Designing a minibinder for the copper-binding lipoprotein NosL

The target is NosL, a copper-binding lipoprotein from Betaproteobacteria: MRRLRLALALATVLLAAACGSGSGPEAPPPPPQAVTAESVGHYCGMTLNEHNGPKGQLFLTGRAAPVWFSSIKQVFAYTLLPEEPKTISAIYVNDMSTAGPDGAPDPAAWIDARQAVYVIEGRFIGGMGAEDAMPFSQRADAESFAQTHGGRVVSFADVPEAYVFAQ

The starting minibinder is: GAAPADPDEAFAELREQIEDYYRIFLSEENIDDAYIQLVYVVRKYRDYLTRAQRRQVAELLEERLRGRMMAEHLEKLKRIAMEGKADD

Predicted starting complex, target first:
Amino acid sequence: MRRLRLALALATVLLAAACGSGSGPEAPPPPPQAVTAESVGHYCGMTLNEHNGPKGQLFLTGRAAPVWFSSIKQVFAYTLLPEEPKTISAIYVNDMSTAGPDGAPDPAAWIDARQAVYVIEGRFIGGMGAEDAMPFSQRADAESFAQTHGGRVVSFADVPEAYVFAQ
Amino acid sequence: GAAPADPDEAFAELREQIEDYYRIFLSEENIDDAYIQLVYVVRKYRDYLTRAQRRQVAELLEERLRGRMMAEHLEKLKRIAMEGKADD
């Protein structure tokens, strides 16, 4: 009886302490949105449903609608081009770790672009008919993909500007 | 690469790259990447050009890309080409 009452009181105190431990307001990032027939690529001007391969979406701070990308290189180009807005609250890319034997990712599988790893400089063709960066949630999957298709595995921060803008 | 020696060299190099991208677009119809690539190369050269040369670049872009690139992107690219240090 006494031991159970002490445990309950201790658990109550810990919950209250956890609730009060926030140090500053940081709005949670917007969640990823599903591609629809109205999702138009920022650079290509075409609906994303017409493209194969992994897609991207990027949220500007204070905007409810994402900026859509039909290729992963376009995501990187947007972050690098000085004329594009820089107040970015979230970036998501399709997760190629969900790809089955056909090589297509689950179109509903989105991962934080900044936490993903990328296979670059490989022999695979993206949704825009050219080589593209392939994003993975799991490094082991990226390494397996690179063994099959060529290329190398890099973090988001290590994707070279020269690679993004080659040719 | 080395910085261009003078504005005429910069203009010639930029014009050559615009023409090379145009020929690629005609042969491969890979127009979707044209905007990104041309913004990058125009920004590399525009501050070496005179104001008159920047207007000539915008005119070349219009001539090559009208009806091939999204109109909104072409207008933005032309504006980027005309931006630069003011001529004294």

Every structure and every change in binding described here is a computed prediction, not a measurement.

The first variant carries the binder mutations Y40R and L65F, and its predicted binding is much stronger than the starting design's. Y40, on helix 2, lay against the target's E161 and F165. Arginine keeps F165 and trades E161 for L81, a role that suits its long hydrocarbon stem. Elsewhere on the binder, Q37 lets go of F165, but Y35 gains a hydrogen bond and R43 a salt bridge, both with the target's E83. Position 65, on helix 3, makes no lasting contact with NosL before or after, so Y40R is the likelier cause, though the two are not tested apart. This variant becomes the baseline, the design on which further mutations are made.

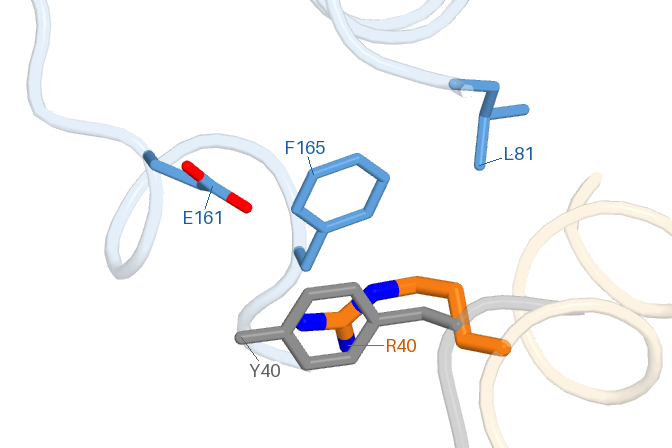
Y40R beside the target's L81, E161 and F165, with the old side chain gray, the new one orange and target residues blue. These views use one predicted model apiece and draw its polar contacts as dashes; only those that persist from model to model count as bonds in the text.

D33N leaves predicted binding about where it was. Neither aspartate nor asparagine at this helix 2 position keeps up a contact with the target, so removing the charge seems to matter little. The baseline keeps D33.

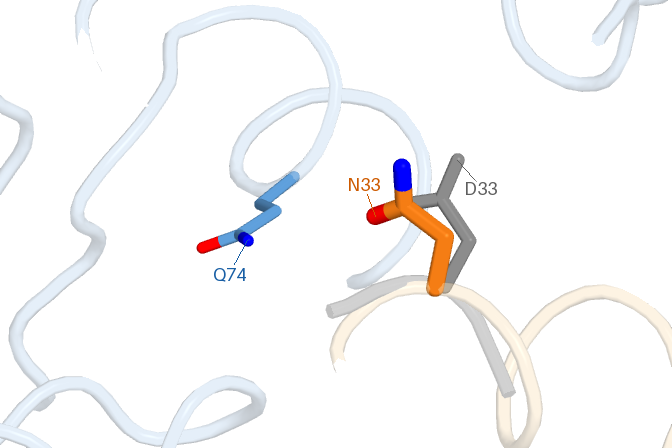
D33N, shown with the target's Q74.

With K76Y, the modelled interaction gets much weaker. K76, on helix 4, rests against the target's E83 and forms a salt bridge with E84. Tyrosine has no positive charge to offer these acidic loop residues, and it replaces a flexible chain with a bulky ring. The variant cannot be placed reliably on NosL, so the lost charge pairing is a plausible explanation only. The lysine stays.

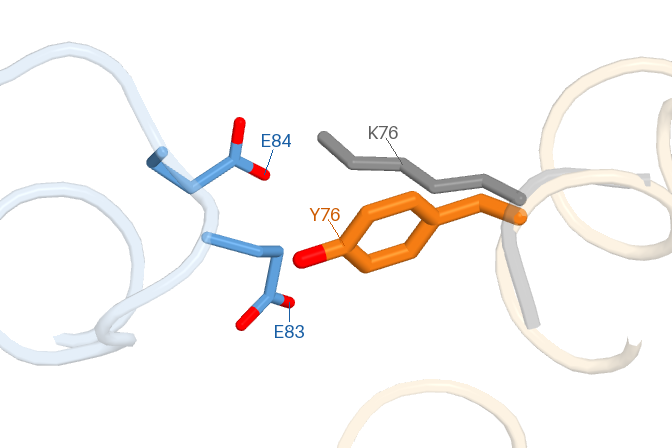
K76Y laid onto the baseline's pose, with the target's E83 and E84.

The pair V39F and I80V makes a far poorer predicted binder. In the baseline, V39 on helix 2 touches the target's L81, and I80 on helix 4 touches E83. The variant has no dependable binding pose. Phenylalanine may crowd the first site, or the shorter valine may fall short at the second, and neither mutation is kept.

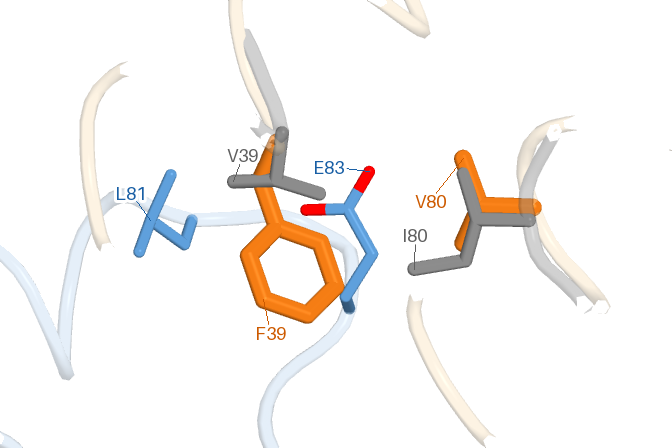
V39F and I80V near the target's L81 and E83.

Next come D32L and Y35V, both on helix 2, which together are predicted to weaken binding greatly. D32 sat against the target's C44 and M128, while Y35 leaned on the target's Y43 and hydrogen bonded to E83. Valine has neither the ring nor the hydroxyl for that job, and leucine strips position 32 of its polarity. With no trustworthy pose to inspect, the blame cannot be divided, and the baseline stands.

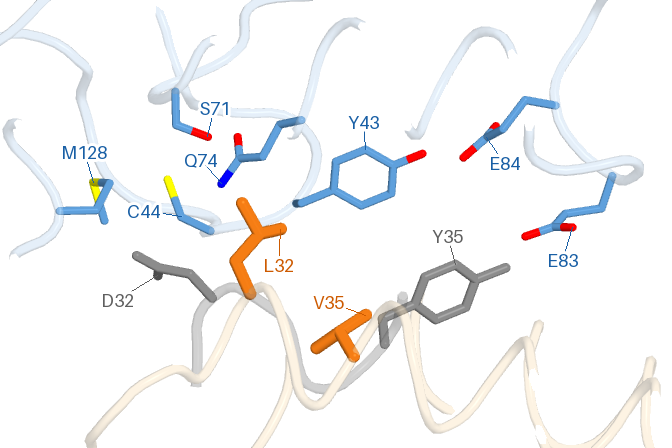
D32L and Y35V laid onto the baseline's pose, among target residues including Y43, C44, Q74, E83 and M128.

E28G comes out ahead in the prediction. Position 28 lies in the loop before helix 2 and has no persistent target contact as either residue, but the interface shifts nearby. The binder's D32 now meets the target's Y43 and hydrogen bonds to Q74, and the binder's R43 lies closer against E83. In exchange, Y35 loses its hydrogen bond to E83, I36 leaves the target's A77 and V39 leaves L81. Glycine allows backbone angles that other residues resist, so it may let helix 2 settle differently. E28G joins the baseline.

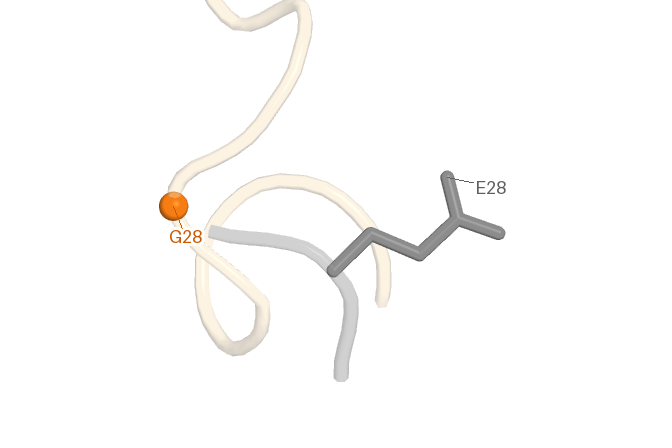
E28G, with the old binder laid onto the new pose and no target residue near enough to draw.

Combining R43I with M70Y makes predicted binding much weaker. Isoleucine at binder position 43, on helix 2, still touches the target's P82 and E83 but cannot form arginine's salt bridge with E83. In the loop before helix 4, Y70 keeps methionine's contact with the target's G45 and adds C44, including a hydrogen bond to its backbone. The binder's I36 and Q37 also pick up packing against A77 and F165. These additions make the lost salt bridge the natural suspect, although the tyrosine could carry a cost of its own. Both mutations are dropped.

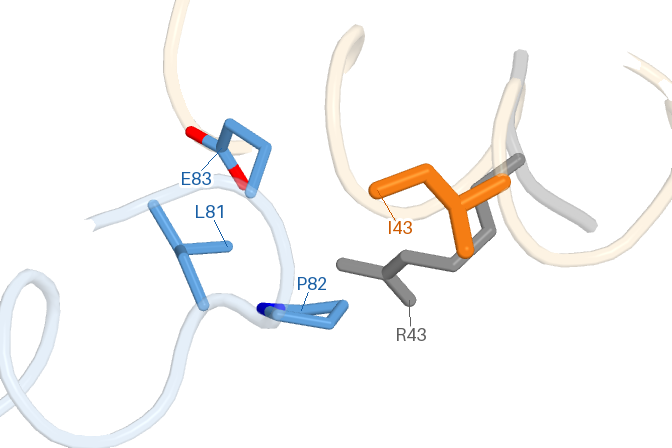
R43I with the target's L81, P82 and E83.

D32L on its own falls far behind the baseline in the prediction. The aspartate was nestled against the target's Y43, C44 and M128, with a hydrogen bond to Q74. Leucine gives up all of these and only grazes the target's Q167, while the binder's I36 regains A77. Although its neighbours are partly hydrophobic, position 32 appears to need a small polar group. D32L may therefore account for much of the earlier result with Y35V, though that was on a different baseline. D32 is retained.

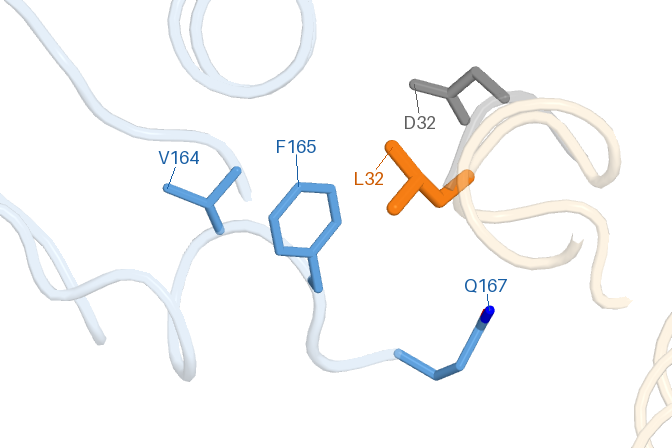
D32L, with the old binder laid onto the new pose, near the target's V164, F165 and Q167.

A variant with Q37E and H73Q is a much poorer predicted binder. In the baseline, Q37 on helix 2 hydrogen bonds to the backbone of the target's F165. H73 on helix 4 hydrogen bonds to the backbone of the target's H42 and rests its ring on Y43. Glutamate cannot donate a hydrogen bond as glutamine can, and glutamine lacks histidine's ring. Either could matter, but the prediction settles on no clear pose, and the baseline is unchanged.

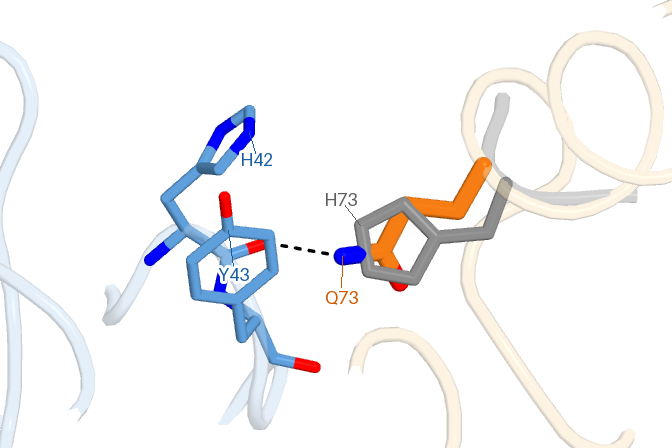
H73Q beside the target's H42 and Y43.

R40A weakens the modelled interaction sharply. Arginine spanned the target's L81 and F165, whereas alanine reaches only F165. The effect spreads along helix 2: D32 loses the target's Y43, V39 loses E83, and Q37 swaps its backbone hydrogen bond with F165 for simple packing. I36 gains the target's Q74 and A77, evidently not enough to compensate. Position 40 seems to need a long side chain that reaches L81, which the original tyrosine did not contact either. R40 stays.

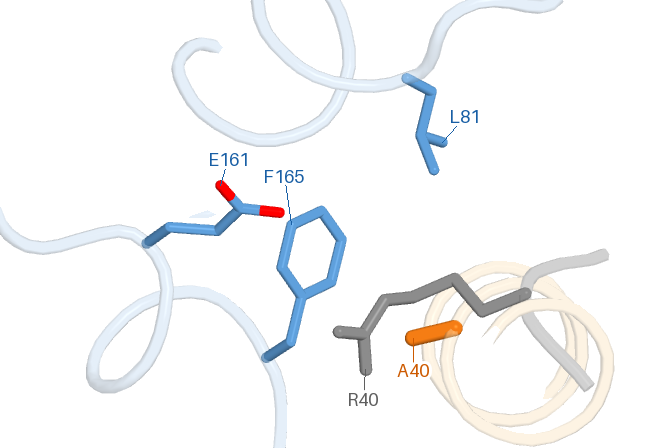
R40A with the target's L81, E161 and F165.

Predicted binding is also much weaker with H73Y, which is discarded. Histidine both bonded to the backbone of the target's H42 and lay against Y43. Tyrosine is aromatic too, but it is longer and carries its hydrogen-bonding group at the far tip. No convincing pose emerges, which suggests that a ring alone is not enough and that histidine's size and geometry count.

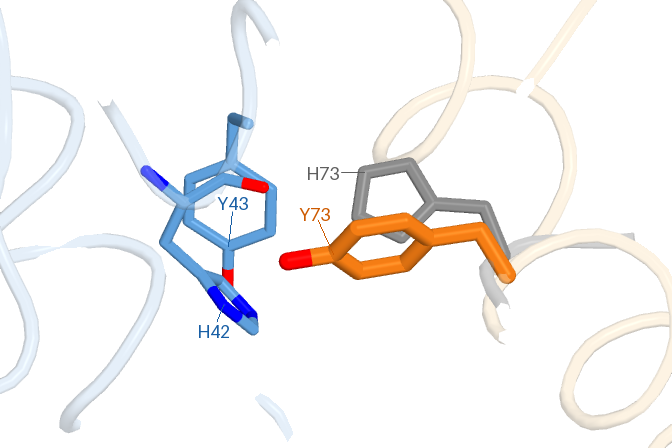
H73Y laid onto the baseline's pose, with the target's H42 and Y43.

R43P together with H73D comes out far behind in the prediction, and neither is carried forward. The binder gives up the arginine that paired with the target's E83 and the histidine that engaged H42 and Y43. Proline tends to disrupt a helix, and aspartate is poorly suited to bonding with a backbone carbonyl. The variant's position on NosL is uncertain, so these remain chemical expectations.

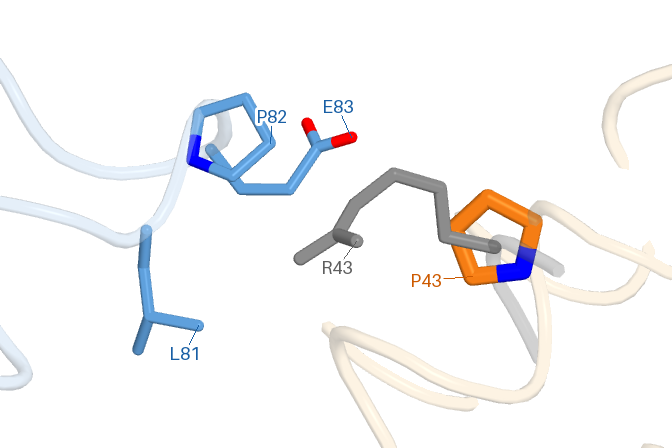
R43P near the target's L81, P82 and E83.

R43W and I80R are jointly predicted to weaken binding by a wide margin. Tryptophan still covers the target's P82 and E83 but, like isoleucine before it, forms no salt bridge. The new arginine at position 80 does not take over that role and only brushes E83, where I80 had been in firm contact. The binder's I36 and V39 recover A77 and L81, to no net benefit. Moving the positive charge to helix 4 seems a poor substitute, and the baseline keeps R43 and I80.

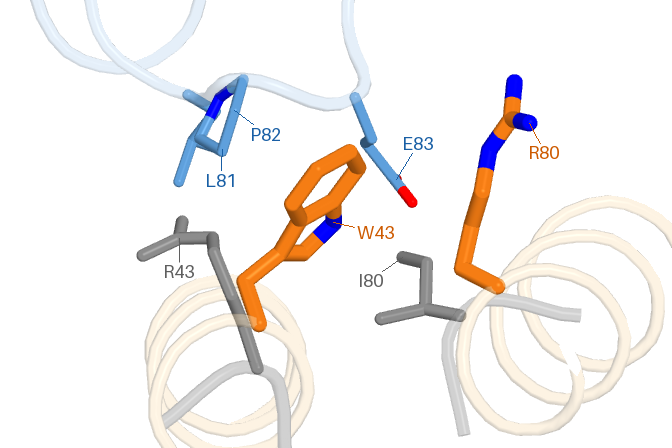
R43W and I80R with the target's L81, P82 and E83.

Pairing Q37V with H73Q gives weaker predicted binding, so this variant is set aside. Q73 preserves the hydrogen bond to the backbone of the target's H42 but loses the contact with Y43. V37 touches the target's Q167 and can no longer bond to F165. Along helix 2, D32 loses the target's Y43 and Q74 and V39 moves from E83 to L81, while Y35 regains its bond to E83 and I36 returns to A77. The setback is smaller than when H73Q came with Q37E on the same baseline, suggesting that valine is tolerated better than a negative charge at position 37.

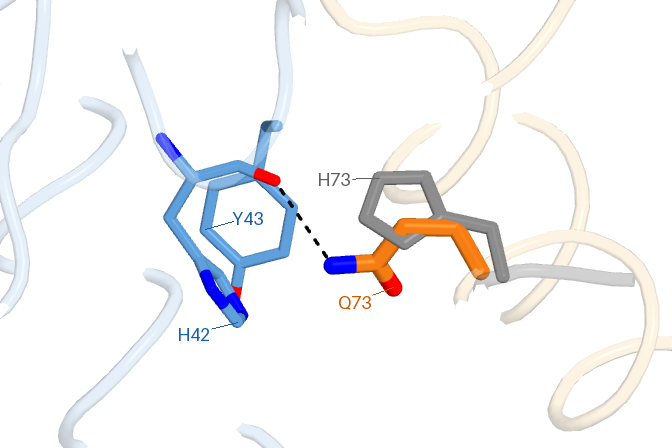
H73Q shown with the target's H42 and Y43.

With V39I and E72D, the modelled interaction gets stronger. Valine at position 39 touched only the target's E83, while isoleucine, one carbon larger, holds on to E83 and also reaches L81. Position 72, on helix 4, has no sustained target contact either way. The added hydrophobic packing is the likelier source of the gain, though no variant separates the two. If so, a modest extension fits where phenylalanine may have been too large. Both mutations enter the baseline.

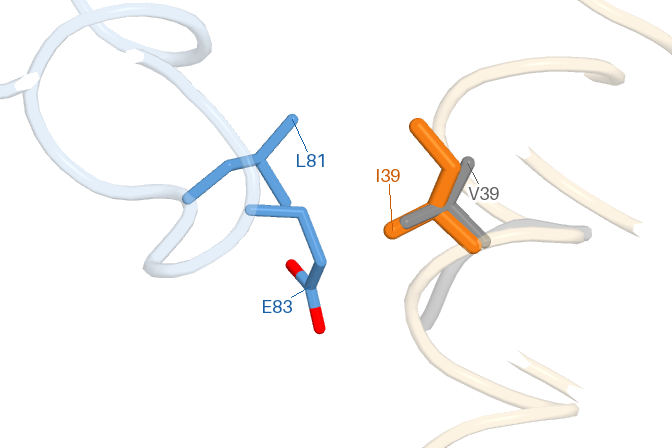
V39I with the target's L81 and E83.

On this new baseline, D33N makes no appreciable difference to predicted binding. D33 only skims the target's Q167, and asparagine sits more fully against it. That contact with the last residue of the target chain appears to be worth little, and D33 remains.

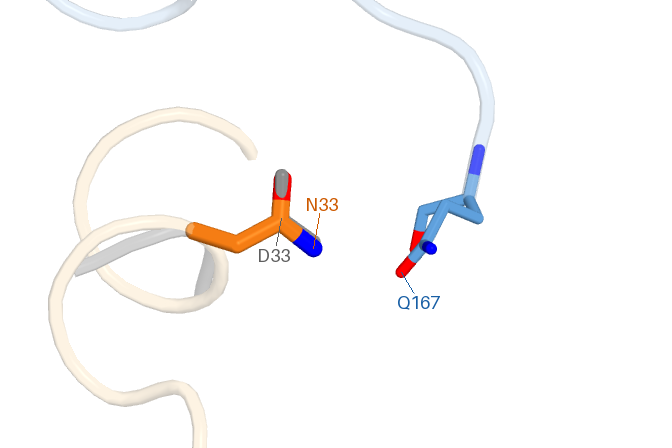
D33N next to the target's Q167.

Q37I with H73N yields a much poorer predicted binder and is not adopted. As with valine, isoleucine at position 37 touches the target's Q167 in place of the hydrogen bond to F165. As with glutamine, asparagine at position 73 keeps the bond to the target's H42 but loses Y43. The binder's D32 also slips off that tyrosine, and K76 loses a hydrogen bond to the backbone of E83. R40 gains a salt bridge with the target's E161, so a new charge pair need not make up for losses elsewhere.

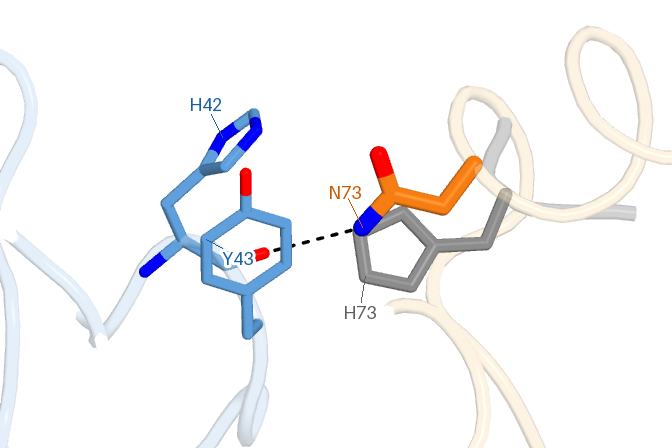
H73N with the target's H42 and Y43.

The best design carries E28G, V39I, Y40R, L65F and E72D. Its predicted binding is much stronger than the starting design's, and its interface is modelled with confidence. Its sequence is: GAAPADPDEAFAELREQIEDYYRIFLSGENIDDAYIQLIRVVRKYRDYLTRAQRRQVAELLEERFRGRMMADHLEKLKRIAMEGKADD

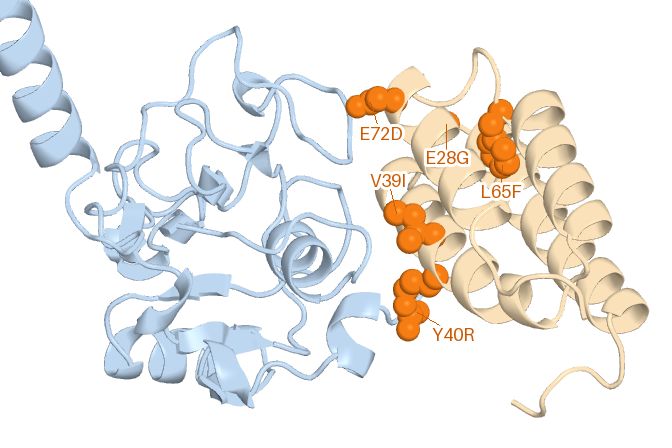
The final complex, with the target pale blue, the binder pale orange and side chains that differ from the start as orange spheres.

The predictions favor a binder that lays helices 2 and 4 across three parts of NosL. At the acidic loop, they favor positive side chains, with binder R43 paired to the target's E83 and K76 to E84, and I80 packed alongside. At the hydrophobic patch of target A77, L81 and F165, they favor isoleucine at binder positions 36 and 39 and a long arginine at 40, with Q37 bonding to the backbone of F165. Around the target's H42 to G45, they favor a histidine at 73 that both bonds and packs, and a small polar D32 that also reaches Q74, supported by Y35 and M70. Glycine at 28 helps from outside the interface, while position 33 accepts aspartate or asparagine.

The changes to avoid, by the same predictions, are leucine at 32, alanine at 40 and tyrosine at 73 or 76, each costly on its own. Every other replacement of H73, and every replacement of Q37 or R43, also comes out behind, although always alongside a second mutation. In these models, extra packing looks useful when it leaves the existing salt bridges and hydrogen bonds in place.